# Editing a minibinder against an AMMECR1 domain-containing protein

The binder covers a broad surface of an AMMECR1 domain-containing protein from Chrysiogenaceae: exposed strands near both ends of the chain, dotted with acidic side chains, and a hydrophobic patch formed largely by helices.

Target sequence: MEVLQTEYDIPDLRVGLFVTLIKGGQLRGCIGTFLEQPLDQNLQSMACAAAFNDHRFPVLKRDEFDELRIEVTLMSSAFPIKAEDVEVGRHGLIITMGHHKGVLLPQVAVDHRWDRSAFIEHTCIKAGLPAQAYTQSNCCIEAFEAVIVGEEN

Starting binder, 63 residues: VSRFNYSGSFVVVVELPVPDDDDPLVIFIHIPLTPSPSPVRRHRFKSKRKRKKKGEKVRYRRR

Backbone model:
Amino acid sequence: MEVLQTEYDIPDLRVGLFVTLIKGGQLRGCIGTFLEQPLDQNLQSMACAAAFNDHRFPVLKRDEFDELRIEVTLMSSAFPIKAEDVEVGRHGLIITMGHHKGVLLPQVAVDHRWDRSAFIEHTCIKAGLPAQAYTQSNCCIEAFEAVIVGEEN
Amino acid sequence: VSRFNYSGSFVVVVELPVPDDDDPLVIFIHIPLTPSPSPVRRHRFKSKRKRKKKGEKVRYRRR
Repeated sequence: MEVLQTEYDIPDLRVGLFVTLIKGGQLRGCIGTFLEQPLDQNLQSMACAAAFNDHRFPVLKRDEFDELRIEVTLMSSAFPIKAEDVEVGRHGLIITMGHHKGVLLPQVAVDHRWDRSAFIEHTCIKAGLPAQAYTQSNCCIEAFEAVIVGEEN
Repeated sequence: VSRFNYSGSFVVVVELPVPDDDDPLVIFIHIPLTPSPSPVRRHRFKSKRKRKKKGEKVRYRRR
């Protein structure tokens, strides 16, 4: 099965990504993966997951499409970082301690107008940890950078 | 220095198969060239939203 009229050139890029669906200025779905798989496959899978398998929200209906907007966050590979080197507006965070793991995308800190300490603390809380968990030696802080592409309203 | 391994802008197509409808919503996502170094920014694009024509398929050529 083939369609020769709609061939697109894309990079041979393996990338983790999140898809965020927004409706009327509010979150409507947000699913992502850190698995660095082919961009087109990851994007298709995560978009469908955000639309139809985000259990915080109903399955997306056609009548929602006119208000629906999509935002894609392409993520770099994660790297270890010290708390003092975290930059709001540049880094997303992954905090891991034992079986606890939490992730916040870089835009989250900007949208909430958090400073560095607040960003790290909220990422700890997202992981199910105390806000100050990042000060412990068994707490791993990783950062990543992102390209965020959003649909115009 | 960019931490992303791609050059040039490109388009990726997403199909959302809405339940109880044979016609998926199709969104054309434009990924811009990301110059290095850069802070995180929200890049905006105008989407195309259309029904997929019967028999139409999206194919990719990887570079």

All structures and binding outcomes here are computed, and none is measured. Each candidate is made from the best design so far, called the template.

## V to T at position 40, F to A at 45, E to K at 56

Binder V40 touches target G89, P106 and I148, F45 lies along target V149 to E151, and E56 grazes target T6. With these edits, the modelled association seems to deteriorate sharply.

No reliable pose emerges. Losing the F45 ring may undermine the strand pairing, but the edits cannot be separated.

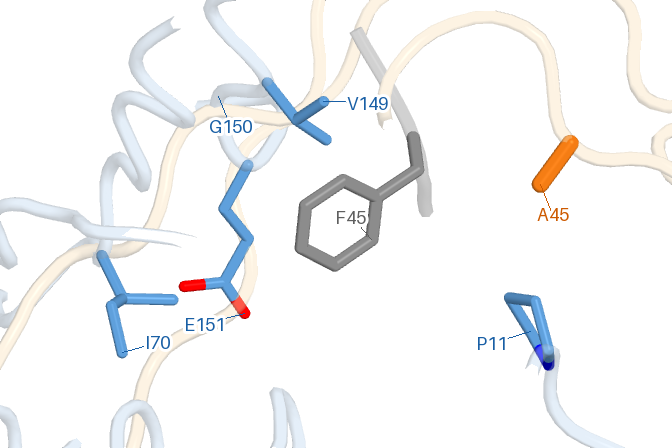
F to A at position 45, overlaid on the earlier pose, with the old side chain gray, the new orange, and target residues including I70 and V149 blue. The close-ups each come from a single predicted structure, whose polar contacts are dashed; a bond that most other predictions lack is treated as absent in the text.

## F to L at position 4, H to Y at 43

Binder F4 rests on target L74 to S76 and E145 to V147. H43 touches target V149 and pairs with the backbone on either side. Given these edits, the candidate is expected to surpass the template in binding, and replaces it.

Binder L4 keeps every partner except E145. Y43 retains the pairing and touches target V147, while binder R41 gains backbone bonding to target I148. Longer strand pairing may explain the gain.

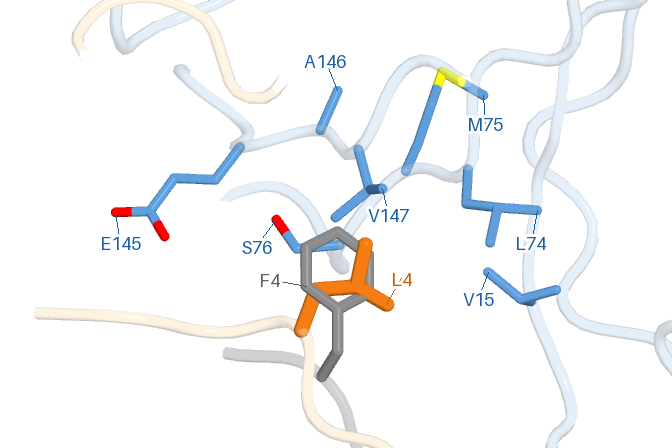
F to L at position 4, near target L74, S76 and V147.

## R to P at position 3, S to V at 7, R to K at 44

Binder R3 contacts target F79 and E145, S7 has no lasting partner, and R44 touches target G150. The predicted interface after these edits is plausibly more stable, and all three carry forward.

P3 settles against target V15 and L74, K44 also reaches target E152, and V7 stays free. Proline may suit this nonpolar spot, though its contribution is not isolated.

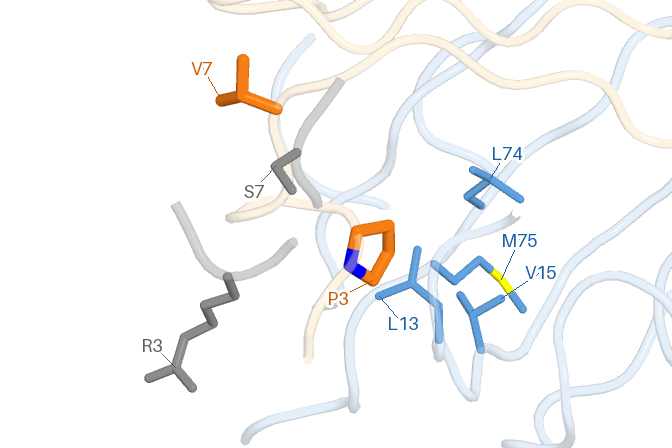
R to P at position 3 and S to V at 7, with target L13, V15 and L74 and the old binder overlaid on the new pose.

## F to H at position 45

Binder F45 covers target V149 to E151. Histidine here brings predicted binding down against the template.

H45 keeps those contacts and hydrogen-bonds to the target I70 backbone, while binder R42 loses its salt bridge to target E71. The new bond probably cannot repay the cost of burying a more polar ring.

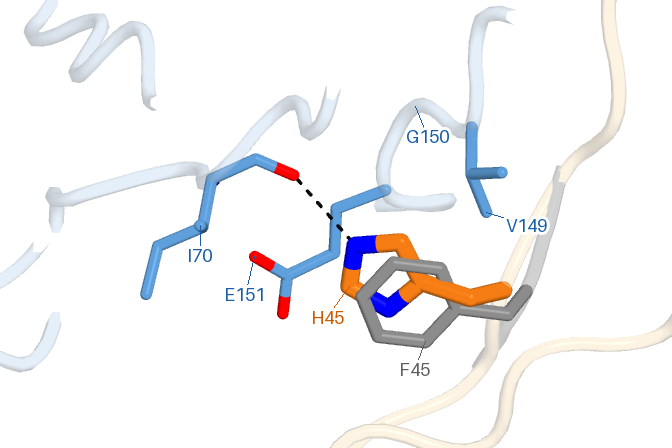
F to H at position 45, near target I70 and V149 to E151.

## I to V at position 31, R to F at 42

Binder I31 touches target V149, and R42 forms salt bridges with target E71 and D111. With these edits, the modelled association seems to deteriorate greatly.

V31 still reaches V149. F42 keeps arginine's contacts with target Q107 and I148 but cannot pair with the acids, making lost charge the likelier cause.

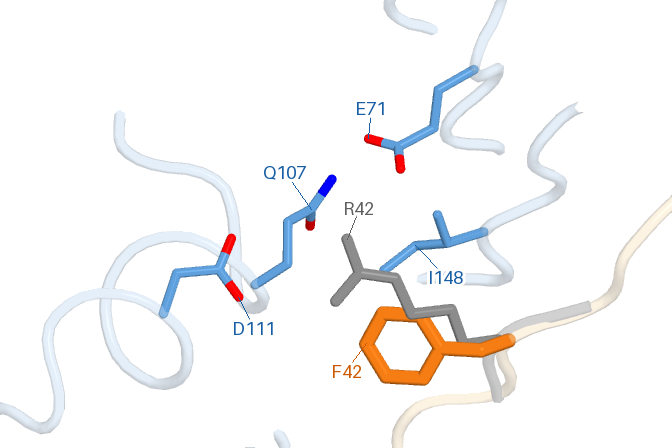
R to F at position 42, among target E71, Q107, D111 and I148.

## E to A at position 15

Binder E15 hydrogen-bonds through its backbone to target Q44. Given alanine, the candidate is expected to fall short of the template in binding.

The bond survives, so the local contacts do not explain the decline.

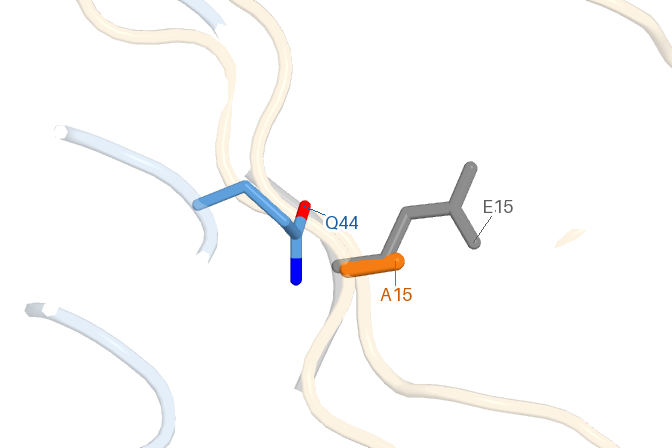
E to A at position 15, beside target Q44.

## E to I at position 15, Y to K at 60

Binder E15 bonds to target Q44, while Y60 lies against target Y8, I10 and D40. The predicted interface after these edits is plausibly less stable.

I15 keeps the backbone bond, but K60 finds no lasting partner. Lost aromatic packing may contribute, although replacing E15 alone can also be costly.

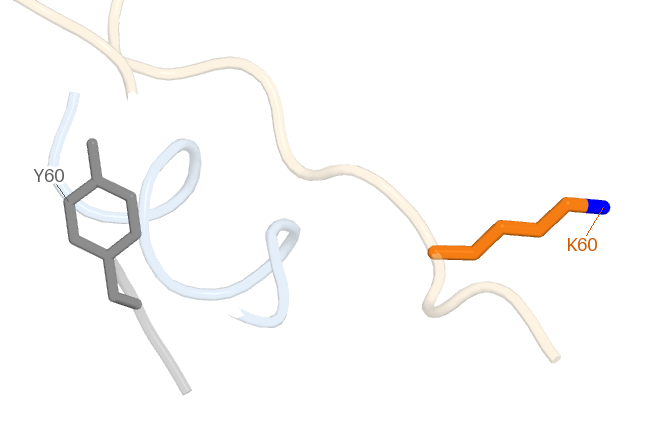
Y to K at position 60, with the old binder overlaid on the new pose and no target residue near enough to draw.

## F to L at position 10, L to V at 16, R to T at 49

Binder F10 touches target I10, P11 and L39, and L16 touches target A47, C48 and F52. R49 bonds to the target backbone at F65 and L68 and pairs with target E151. These edits send predicted binding far below the template's.

The binder cannot be placed reliably. Shortening three interface side chains together probably removes too much support.

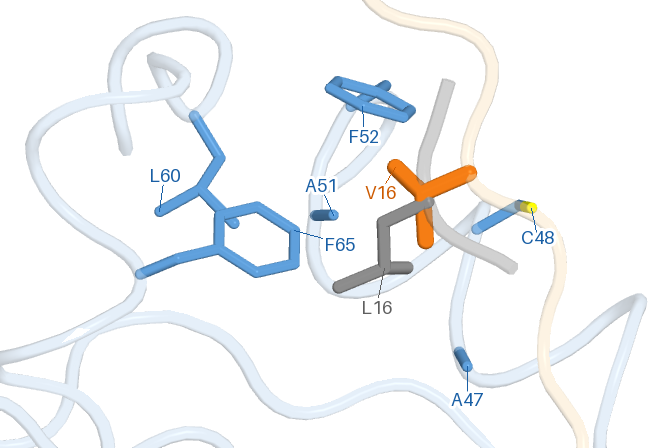
L to V at position 16, near target A47, C48 and F52.

## L to V at position 16, E to I at 56

Binder L16 sits on target A47, C48 and F52, and E56 touches target V3 and L4. With these edits, the modelled association seems to deteriorate.

V16 contacts target F52 and F65, while I56 only brushes target L4. Binder R42 also loses its salt bridge to target D111. Either edit could be responsible.

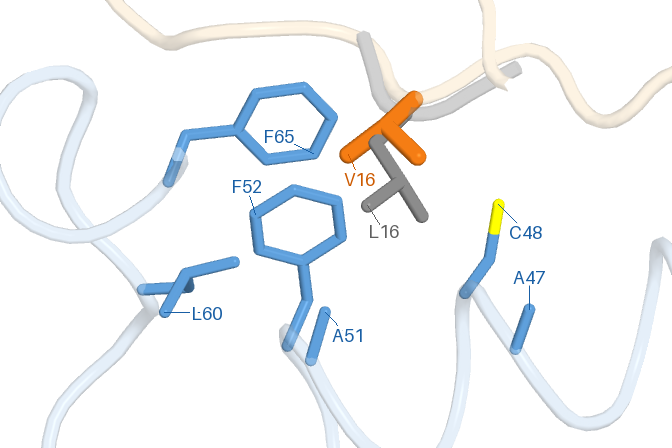
L to V at position 16, near target A47, F52 and F65.

## S to A at position 47

Binder S47 hydrogen-bonds to target E151. Given alanine, the candidate is expected to roughly equal the template in binding, and the template stays.

A47 still touches E151, suggesting that the hydrogen bond is dispensable.

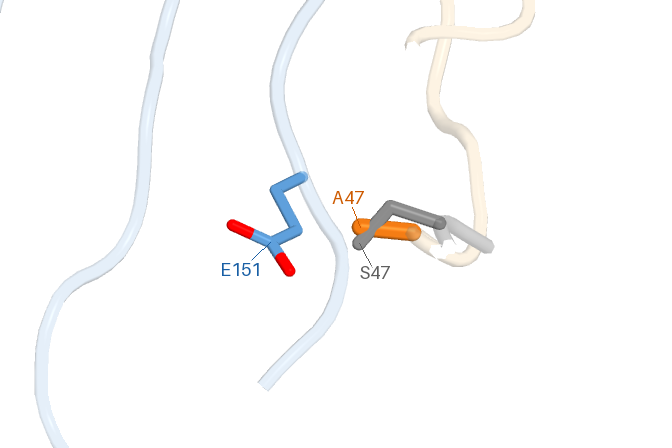
S to A at position 47, beside target E151.

## L to P at position 25

Binder L25, in the second strand, touches target R62 and F65. The predicted interface after this edit is plausibly more stable, and the candidate becomes the template.

P25 keeps only F65. Nearby, binder L16 trades target C48 and F52 for F65, and binder P17 picks up C48. Proline often disrupts strands, but here its rigidity may help position the preceding loop.

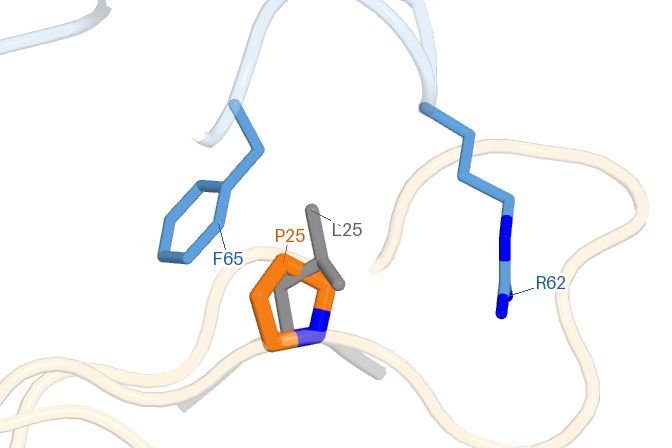
L to P at position 25, beside target R62 and F65.

## E to D at position 15, F to L at 28, E to K at 56

Binder E15 bonds to target Q44, F28 grazes target Y8, and E56 touches target L4. These edits take predicted binding steeply down from the template's.

D15 keeps its bond, L28 reaches target L4, and K56 only skims target L4 and T6. These modest shifts do not explain so large a drop.

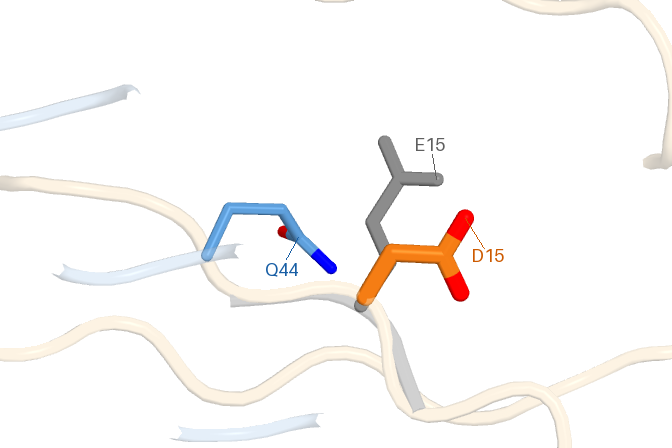
E to D at position 15, beside target Q44.

## P to W at position 3, Y to E at 6, R to M at 51

Binder P3 touches target L13 and V15, Y6 covers target P11 and L13, and R51 sits against the like-charged target R62. With these edits, the modelled association seems to deteriorate severely.

W3 keeps only L13, E6 disengages, and binder L4 loses most of its partners. M51 still touches R62. Disrupted packing near the binder's N-terminus probably outweighs any relief of repulsion.

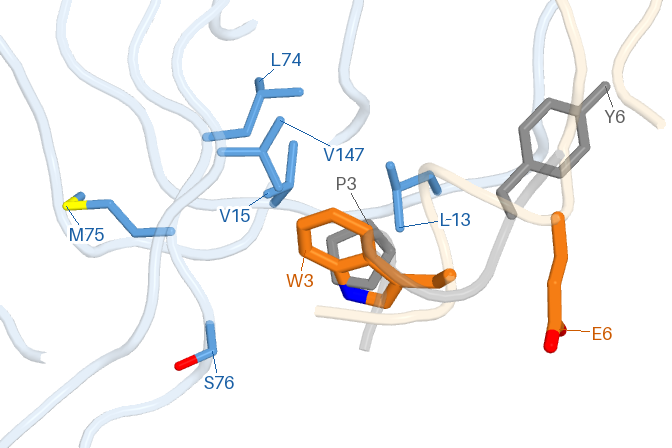
P to W at position 3 and Y to E at 6, with target L13, V15 and L74 and the old binder overlaid on the new pose.

## S to D at position 47

Binder S47 hydrogen-bonds to target E151. Given aspartate, the candidate is expected to bind less well than the template.

D47 puts a negative charge beside E151. Since alanine is tolerated, repulsion is a better explanation than the missing bond.

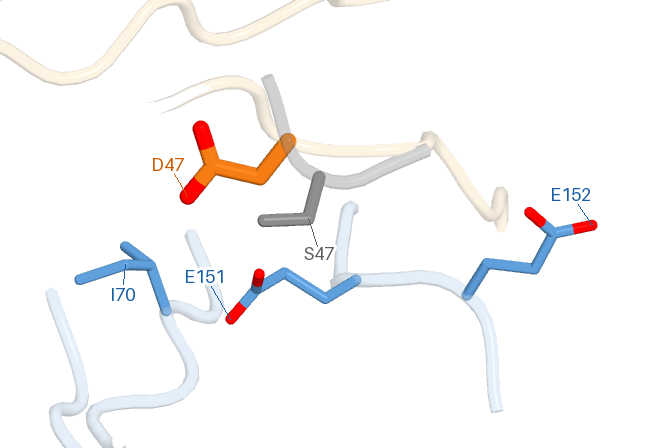
S to D at position 47, near target I70, E151 and E152.

## T to P at position 34, V to I at 40

In a binder loop, T34 has no lasting partner and V40 touches target G89. The predicted interface after these edits is plausibly as stable as before, and the template stays.

P34 remains free and I40 still meets G89, so the extra bulk apparently adds little.

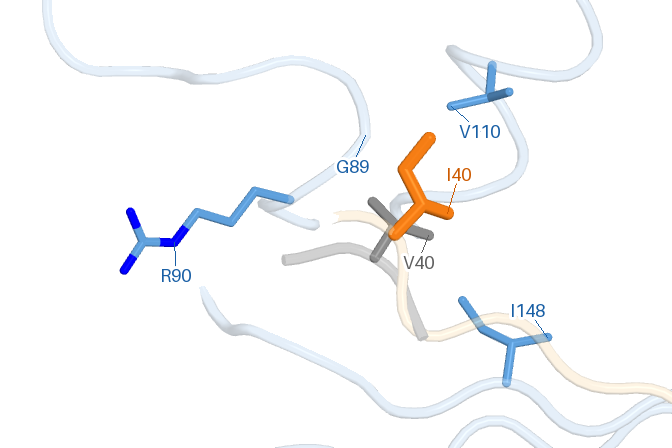
V to I at position 40, near target G89, R90 and I148.

## L to F at position 4, P to Y at 25

Binder L4 touches target S76 and E145 to V147, and P25 touches target F65. These edits leave predicted binding about flat, and the template is kept.

F4 adds target M75 and Y25 adds target R62, which loses its salt bridge with binder D23. Gains and losses may cancel.

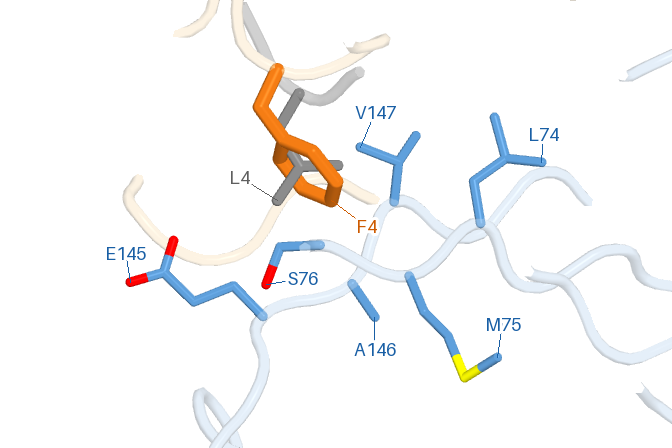
L to F at position 4, near target M75, S76 and V147.

## The resulting design and what the target favors

The best design carries P at position 3, L at 4, V at 7, P at 25, Y at 43 and K at 44. It is predicted to bind far better than the start, with a confidently modelled interface.

Final sequence: VSPLNYVGSFVVVVELPVPDDDDPPVIFIHIPLTPSPSPVRRYKFKSKRKRKKKGEKVRYRRR

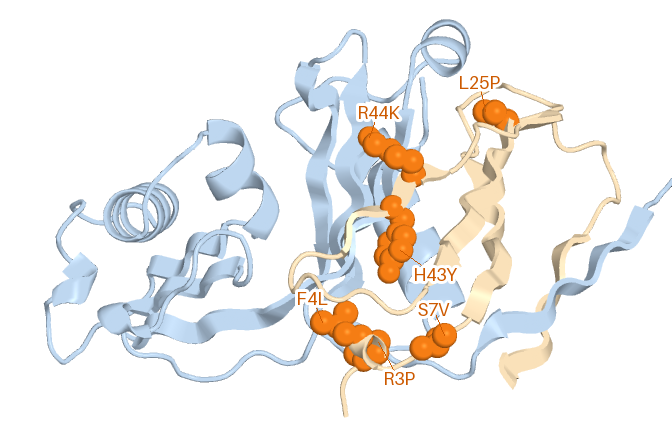
The final complex, with the target pale blue, the binder pale orange and the edited side chains as orange spheres.

The predictions favor backbone pairing at both ends of the target: binder residues 41 to 45 with target I148 to E152, and binder residues 57 to 63 with target L4 to D12. Aromatic side chains accompany that pairing, with binder Y43 on target V147, F45 on V149 and Y60 on Y8. Of these, only position 45 is tested alone, and phenylalanine outperforms histidine there.

On the target's hydrophobic patches, the predictions favor proline over leucine at binder position 25. Combined edits also support keeping binder P3, Y6, F10 and L16, while position 4 appears to accept leucine or phenylalanine. Near the target's acids, they favor arginine at binder positions 42 and 49, again from combined edits, and a small neutral residue at 47.

The predictions discourage placing an acid beside target E151 or swapping packed aromatic rings for charged side chains. They also favor leaving binder E15 and E56 alone: every candidate that changes either fares worse, although E56 is never edited by itself and the contacts offer no clear reason.